# A minibinder for a bacterial superoxide dismutase domain protein

A tryptophan lies on one of the strands of this target, a bacterial protein containing a superoxide dismutase copper/zinc binding domain. Its broad aromatic ring marks the site addressed here by a 92-residue minibinder. All structures and binding effects below are computer predictions, not measurements.

Target sequence: MYQFTPRLTFVRILDKNCPAAMAWVTGKGAYSELSGLVKFYRTPYEGVLVEAEIFGLPNISTQDSSDFYAMHIHQNGDCSGSFEKTGGHFNPSNTVHPEHAGDMVPLLGNQGYAWTAFYDKRFTIEDIIGKSVIIHSRRDDFTTQPAGDPGEKIGCGVIRREE

Starting binder: MSEEELENYTYEEALQVIADFLNSPPGTEEEYRKGRRALKVIRAYMKSKGLKTLRVETDAPEPYEGGKIRRYELDFEMYEDGDVQASLRRIR

The predicted pose of the binder on its target:
């Protein structure tokens, strides 16, 4: 039986541990200010703790109408071009959106800044090495196939092993 | 520092900025800006030299837990469109 909730374990992991894998997510062109780190931490609970910290999201202006930005793991780690070579969402269990293992918690931008962390059992660190993290221009609607109607791909980073 | 000053990194300074950024948790938005600007310098360098890859080994303190010196590989790969991806990996 746990003496503490997993929360204290996760706080300590984020504060004290090296991530096992990480993607440096950057944008291009109109989104050249976008830069962030998505870190993947091992936990004692069989799942992965994910932390995303992103600057330069499009809602840096007070005139933006949407604060939510979809974030997904995509199959291929090729961020060339307009990110069109990243393929579909990482989906080892052959499900549909939003149940793909790569269908992550969306970002909430606050004047272009987002920070989020969540625990995820649907993949291992080993499963995702060499895949990509994609940030989209719009929210994930969690219903539209195949990707949640998330708009353009505006940021991309390849997931690399850190350990 | 101004944005223009951040864009004036030498090759060696840019390598160090990127290694520090990827090795340690950033504490400020300025650190993210520096990382992105340094990557532009490396991209320009690789393009000027016709390099598709660039690999540099460096020693740095292990982050998060007391600073043991570890050996890292800083790795840059250029795609067909000229964009560059950077990664850092501990190798010892």
């Amino acid at each position: 039986m746990y003496q503490f909730t997993p929360r204290l374990t996760f706080v300590r992991i984020l504060d004290k541990n090296c991530p096992a894998a990480m993607a440096w997510v950057t944008g291009k062109g109109a989104y050249s200010e976008l830069s962030g780190l998505v870190k993947f931490y091992r936990t004692p609970y069989e799942g992965v703790l994910v932390e995303a910290e992103i600057f330069g999201l499009p809602n840096i202006s007070t005139q933006d109408s949407s604060d939510f930005y979809a974030m997904h793991i995509h199959q291929n780690g090729d961020c060339s071009g307009s990110f069109e070579k990243t393929g579909g969402h990482f989906n080892p269990s052959n499900t549909v959106h939003p149940e793909h293992a790569g269908d992550m918690v969306p970002l909430l931008g606050n004047q272009g800044y987002a920070w989020t962390a969540f625990y995820d059992k649907r993949f291992t660190i080993e499963d995702i090495i060499g895949k990509s993290v994609i940030i989209h221009s719009r929210r994930d609607d969690f219903t539209t196939q195949p990707a949640g109607d998330p708009g353009e791909k505006i940021g991309c980073g390849v997931i690399r092993r850190e350990e | 520092m101004s944005e223009e000053e951040l864009e004036n990194y030498t090759y060696e300074e840019a390598l160090q900025v990127i290694a520090d950024f990827l090795n340690s948790p950033p504490g400020t938005e300025e650190e993210y800006r520096k990382g992105r600007r340094a990557l532009k310098v490396i991209r320009a360098y690789m393009k000027s030299k016709g390099l598709k890859t660039l690999r540099v080994e460096t020693d740095a303190p292990e982050p998060y837990e007391g600073g043991k010196i570890r050996r890292y590989e800083l790795d840059f790969e250029m795609y067909e469109d000229g964009d560059v991806q950077a990664s850092l990996r501990r190798i010892r």

Each trial mutates the reference, meaning the best design so far, and is compared with it. Mutated residues always belong to the binder.

## Loops and strands at the rim

Trial 1. Binder Tyr64 rests against the target's Lys16, Asn17, Cys18 and Pro19. With phenylalanine in place of Tyr64, is the binder predicted to become less sticky?

Result: Yes, far less sticky in the prediction, with no reliable bound arrangement. Only a hydroxyl is removed. It may suit this partly polar stretch, but the contacts do not explain so large a loss.

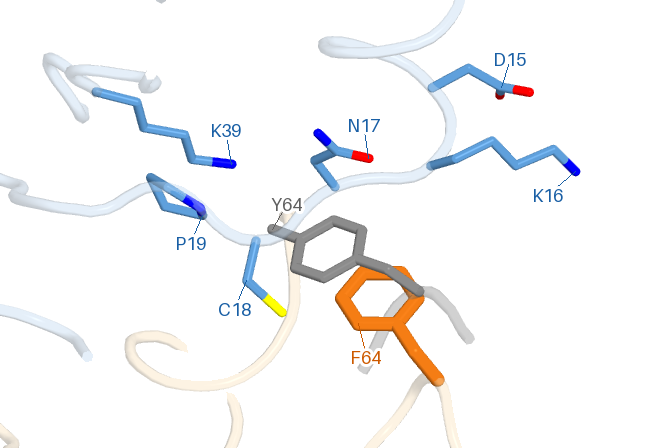
Phenylalanine in place of Tyr64 near target Lys16 to Pro19, with the old side chain gray, the new one orange and target residues blue. Only one of the repeated predictions is pictured each time, with dashes for its possible hydrogen bonds; the text goes by what most predictions agree on, which may be fewer bonds.

Trial 2. Binder Tyr79 lies against the target loop of Asp78, Cys79 and Ser80. Were the binder to carry lysine in place of Tyr79, how would it fare?

Result: Likely far worse than the reference. The model cannot place the binder with any certainty. Although lysine might pair with target Asp78, a thin, flexible chain probably cannot replace the ring's flat surface.

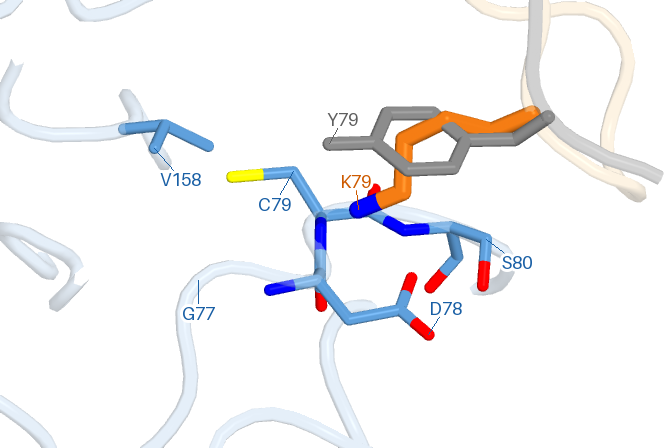
Lysine in place of Tyr79, laid onto the earlier design's pose, near target Asp78, Cys79 and Ser80.

Trial 3. Binder Leu88, on a strand, only grazes target Arg161 and Glu162. Is predicted binding worse or better with isoleucine in place of Leu88?

Result: Better, by the prediction, and this design becomes the reference. Ile88 settles against target Glu162, and binder Arg90 gains a backbone-to-backbone hydrogen bond with the same residue. Isoleucine branches close to the backbone and favors strands, so it may help align the two chains.

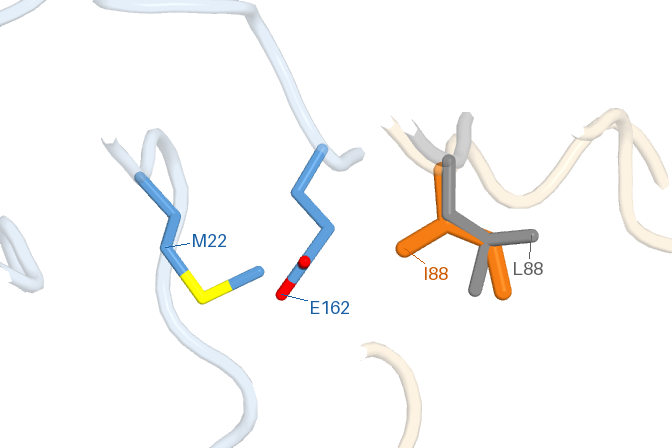
Isoleucine in place of Leu88, with target Met22 and Glu162.

Trial 4. Binder Pro25 brushes target Lys39, Pro61 has no lasting target contact, and Tyr79 covers target Asp78 to Ser80, hydrogen bonding to the Cys79 backbone. With arginine in place of Pro25, lysine in place of Pro61 and tryptophan in place of Tyr79, is the binder expected to become less sticky?

Result: No, it is predicted to become stickier, and all three mutations carry forward. Arg25 hydrogen bonds to the backbone of target Leu14 and Asn17, while Lys61 makes no steady contact. Trp79 gives up the hydrogen bond but keeps the loop contacts and reaches target Val158. The arginine and the larger ring are both plausible contributors, but neither is tested alone.

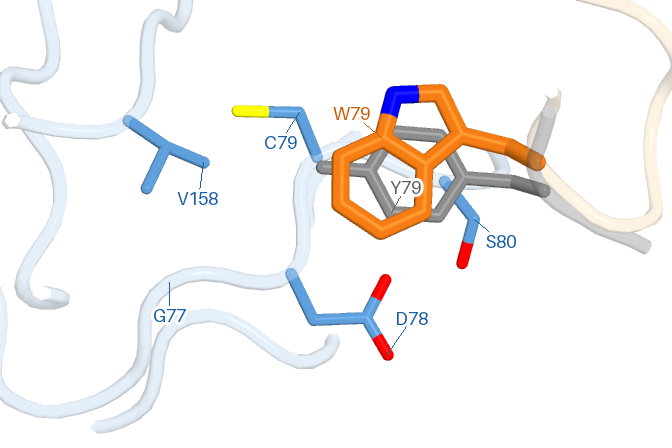
Tryptophan in place of Tyr79, near target Asp78, Cys79, Ser80 and Val158.

Trial 5. Binder Leu22 touches target Met22 and Trp24, Leu39 also touches that tryptophan, and Trp79 spans target Asp78 to Ser80 and Val158. How would the binder fare with valine in place of Leu22, isoleucine in place of Leu39 and lysine in place of Trp79?

Result: Likely far worse than the reference, and no dependable complex emerges. Lysine at 79 was damaging by itself in trial 2 and could account for this, so the effect of the two helix mutations remains unknown.

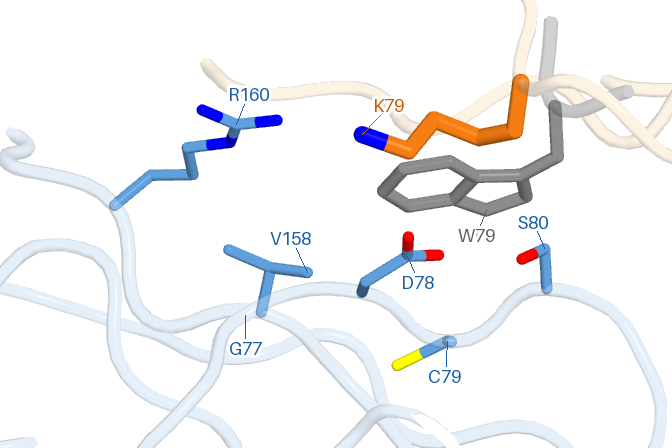
Lysine in place of Trp79, near target Asp78, Cys79, Ser80 and Val158.

## The patch around target Lys28

Trial 6. Binder Asp81 forms a salt bridge with target Lys28, touches Ser80 and hydrogen bonds to the Gly81 backbone. Is modelled binding worse or better with glutamine in place of Asp81?

Result: Far worse in the model. Gln81 only skims target Gly81, and binder residues 32, 79 and 88 lose contact with target Ser35, Val158 and Glu162, respectively. Glutamine is both longer and uncharged, and either difference could loosen the fit.

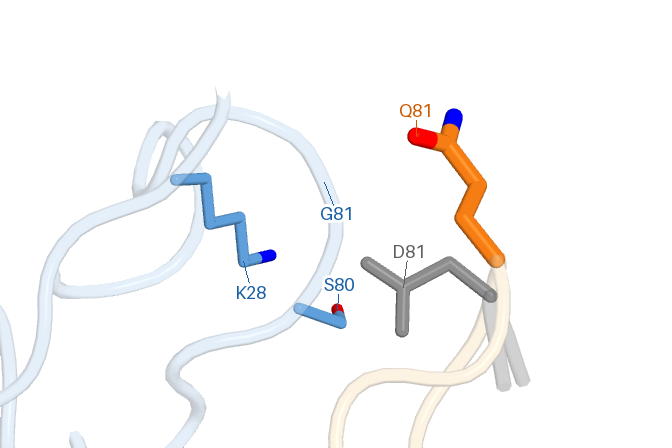
Glutamine in place of Asp81, near target Lys28, Ser80 and Gly81.

Trial 7. The reference still has Asp81 and its links to target Lys28, Ser80 and Gly81. With asparagine in place of Asp81, is the binder predicted to become less sticky?

Result: Yes, the prediction is far less sticky. Asn81 makes only faint contact with those three residues, and binder Trp79 slips off target Cys79 and Val158. Asparagine nearly matches aspartate in size, so both trials point to the negatively charged carboxylate as the feature that matters.

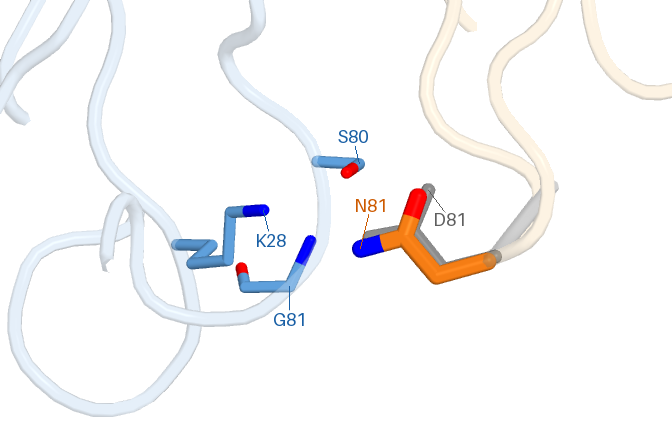
Asparagine in place of Asp81, near target Lys28, Ser80 and Gly81.

## The target's strand face and its edges

Trial 8. Binder Arg36 hydrogen bonds to the backbone of target Ser32 and Glu33, forms a salt bridge with Glu33 and touches Ser35. Were the binder to carry tyrosine in place of Arg36, how would it fare?

Result: Likely worse than the reference. Tyr36 leans on target Thr26 instead, and binder Tyr64 loses contact with target Lys16. One ring contact seems a poor trade for arginine's charge and multiple hydrogen bond donors.

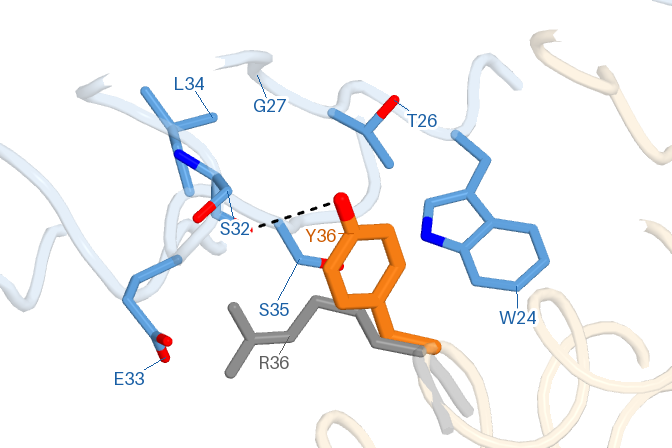
Tyrosine in place of Arg36, near target Thr26, Ser32, Glu33 and Ser35.

Trial 9. Binder Tyr32 covers target Ser35, Gly36, Leu37, Glu53 and Phe55, and hydrogen bonds to Glu53. Is predicted binding worse or better with phenylalanine in place of Tyr32?

Result: Neither; it is predicted to be about the same, and the reference stays. Phe32 touches the same five residues without the hydrogen bond, which suggests that the bond adds little.

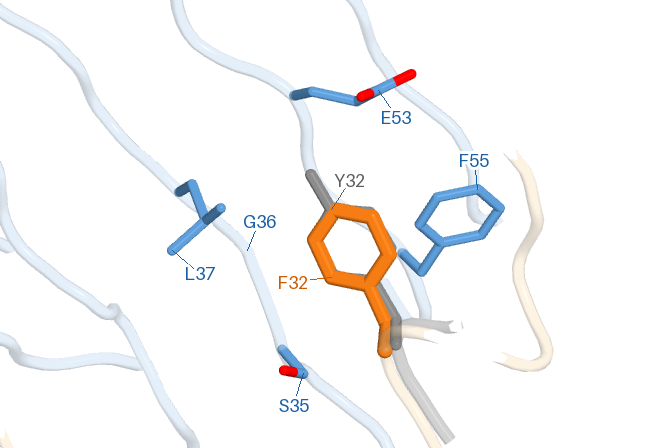
Phenylalanine in place of Tyr32, near target Ser35, Leu37, Glu53 and Phe55.

Trial 10. Binder Gly35, in a helix, makes slight contact with target Trp24. With tyrosine in place of Gly35, is the binder expected to become less sticky?

Result: Yes, it is computed to be far less sticky, and its position on the target becomes uncertain. Glycine probably leaves room for the target's tryptophan, which a bulky ring would crowd.

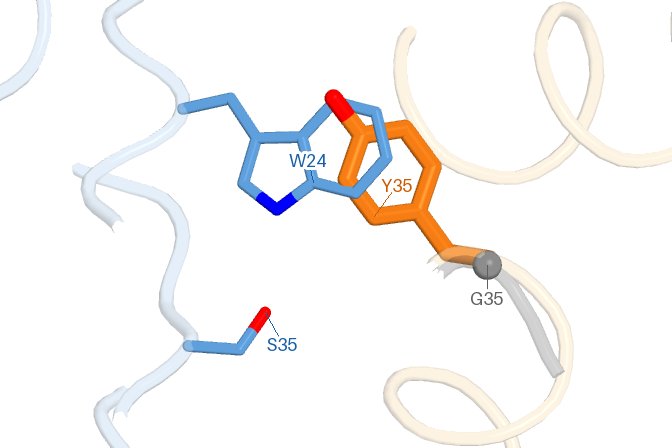
Tyrosine in place of Gly35, laid onto the earlier design's pose, near target Trp24 and Ser35.

Trial 11. Binder Glu77 forms a salt bridge with target Arg160. How would the binder fare with tyrosine in place of Glu77?

Result: Likely on par with the reference, which is kept. Tyr77 has no persistent target contact, so this bridge appears dispensable. Charge pairs exposed to water often contribute little, which may be the case here.

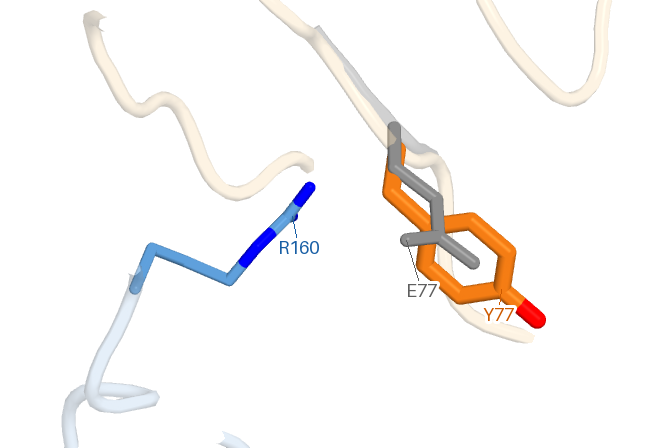
Tyrosine in place of Glu77, with target Arg160.

Trial 12. Binder Phe21 presses against target Trp24 and Leu37, Pro63 grazes target Cys18, and Glu77 pairs with target Arg160. Is modelled binding worse or better with arginine in place of Phe21, methionine in place of Pro63 and leucine in place of Glu77?

Result: Far worse in the model, which finds no trustworthy docking. A charge forced against a nonpolar patch makes Arg21 a natural suspect, especially as the Glu77 bridge seemed dispensable, but the three effects cannot be separated.

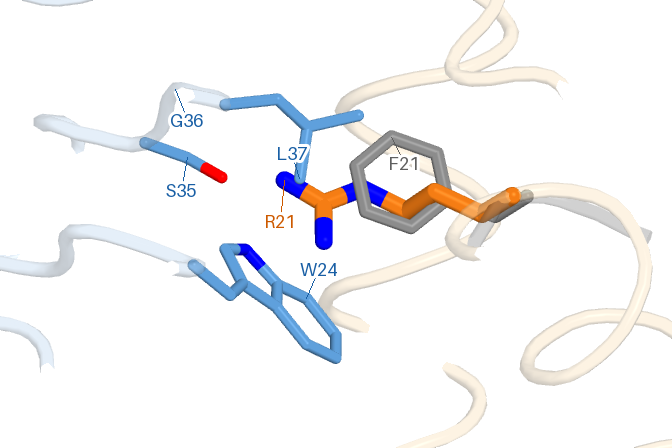
Arginine in place of Phe21, laid onto the earlier design's pose, near target Trp24 and Leu37.

Trial 13. Phe21 remains against target Trp24 and Leu37 in the reference. With glycine in place of Phe21, is the binder predicted to become less sticky?

Result: Yes, far less sticky by the prediction. Gly21 hardly reaches target Leu37 and misses Trp24. Binder Pro63 gains contact with target Pro19, but binder Tyr32 and Asp83 lose their packing against target Glu53 and Lys28, respectively. Removing the ring probably leaves a nonpolar gap, and glycine may also weaken the helix.

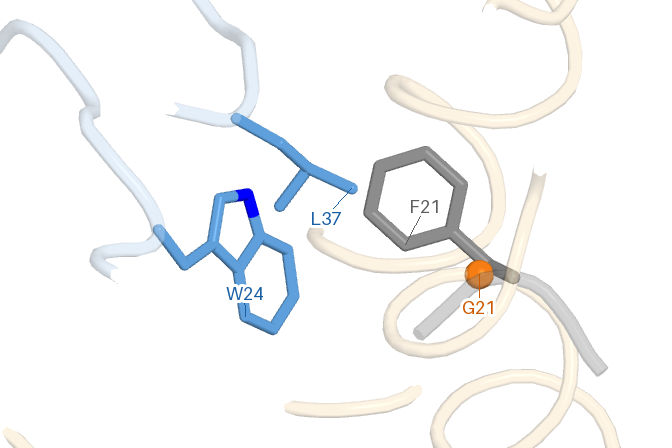
Glycine in place of Phe21, near target Trp24 and Leu37.

Trial 14. Binder Tyr32 still covers target Ser35 to Leu37, Glu53 and Phe55, with its hydrogen bond to Glu53. Were the binder to carry valine in place of Tyr32, how would it fare?

Result: Likely better than the reference, which it replaces. Val32 touches only target Ser35 and Phe55. Binder Arg25 trades its hydrogen bond to target Asn17 for a salt bridge with Asp15, though binder Glu65 also nears that like-charged aspartate. Since tyrosine and phenylalanine fare alike, a smaller side chain may let the binder settle more comfortably, but the contacts give no clear explanation.

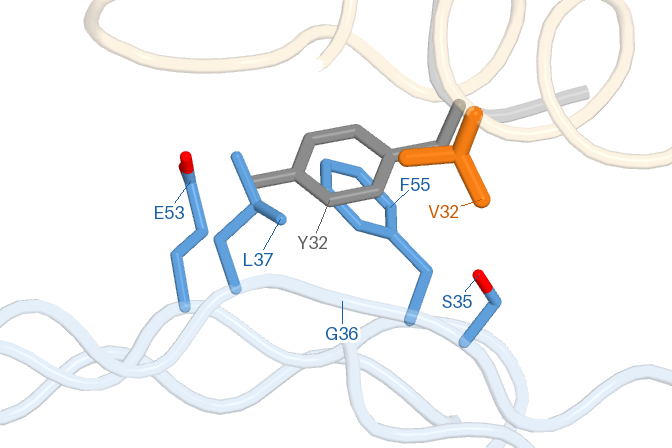
Valine in place of Tyr32, near target Ser35, Leu37, Glu53 and Phe55.

Trial 15. Binder Gly27, in a loop, hydrogen bonds through its backbone to target Glu53. Is predicted binding worse or better with leucine in place of Gly27?

Result: Better, according to the prediction, and the mutation is kept. Leu27 nestles against target Leu37, Glu53 and Phe55, all previously touched by Tyr32. Covering this largely nonpolar patch apparently outweighs the costs: binder Arg25 loses its bridge to target Asp15 and approaches the like-charged target Lys39.

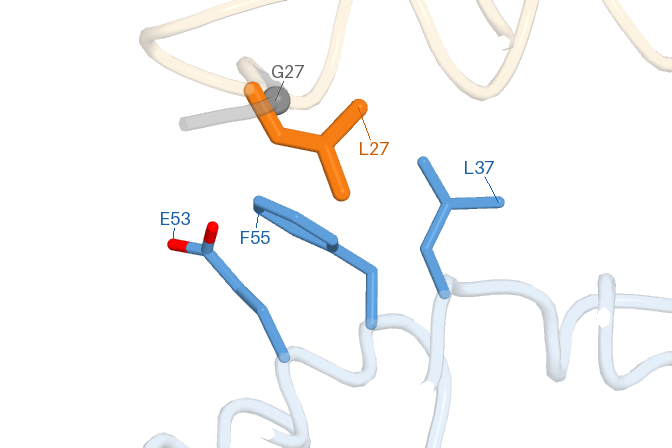
Leucine in place of Gly27, near target Leu37, Glu53 and Phe55.

## The interface as a whole

The best design comes from trial 15 and is predicted to bind far better than the start, with a confidently modelled interface. It carries Arg25, Leu27, Val32, Lys61, Trp79 and Ile88.

Final binder: MSEEELENYTYEEALQVIADFLNSRPLTEEEVRKGRRALKVIRAYMKSKGLKTLRVETDAKEPYEGGKIRRYELDFEMWEDGDVQASIRRIR

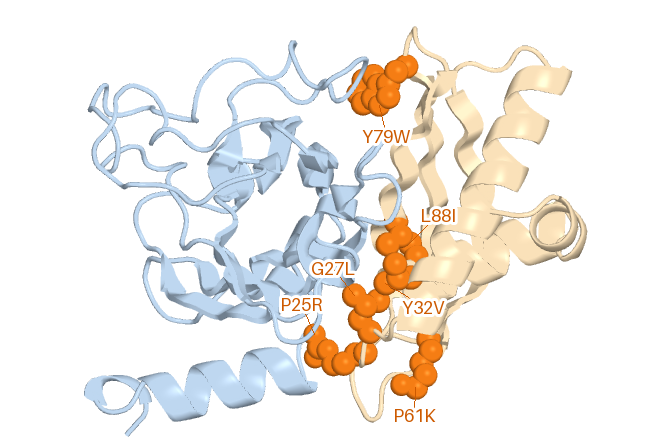
The final complex, with the target pale blue, the binder pale orange and side chains that differ from the start as orange spheres.

The predictions favor nonpolar cover for target Trp24, Leu37 and Phe55: an aromatic ring at binder position 21, leucine at 27 and a compact valine at 32, with glycine at 35 leaving room. Binder Leu22 and Leu39 also meet the tryptophan, though neither is tested alone.

Around that center, they favor aspartate at binder position 81 facing target Lys28, an aromatic ring at 79 against the target's Asp78 to Ser80 loop, arginine at 36 to donate hydrogen bonds to the target backbone, tyrosine at 64 and isoleucine at 88. The Glu77 salt bridge and the Tyr32 hydrogen bond appear optional. The changes to avoid in the binder are neutralizing position 81, putting lysine at 79, adding bulk at 35, replacing Arg36 with tyrosine, and removing the ring at 21 or the hydroxyl at 64.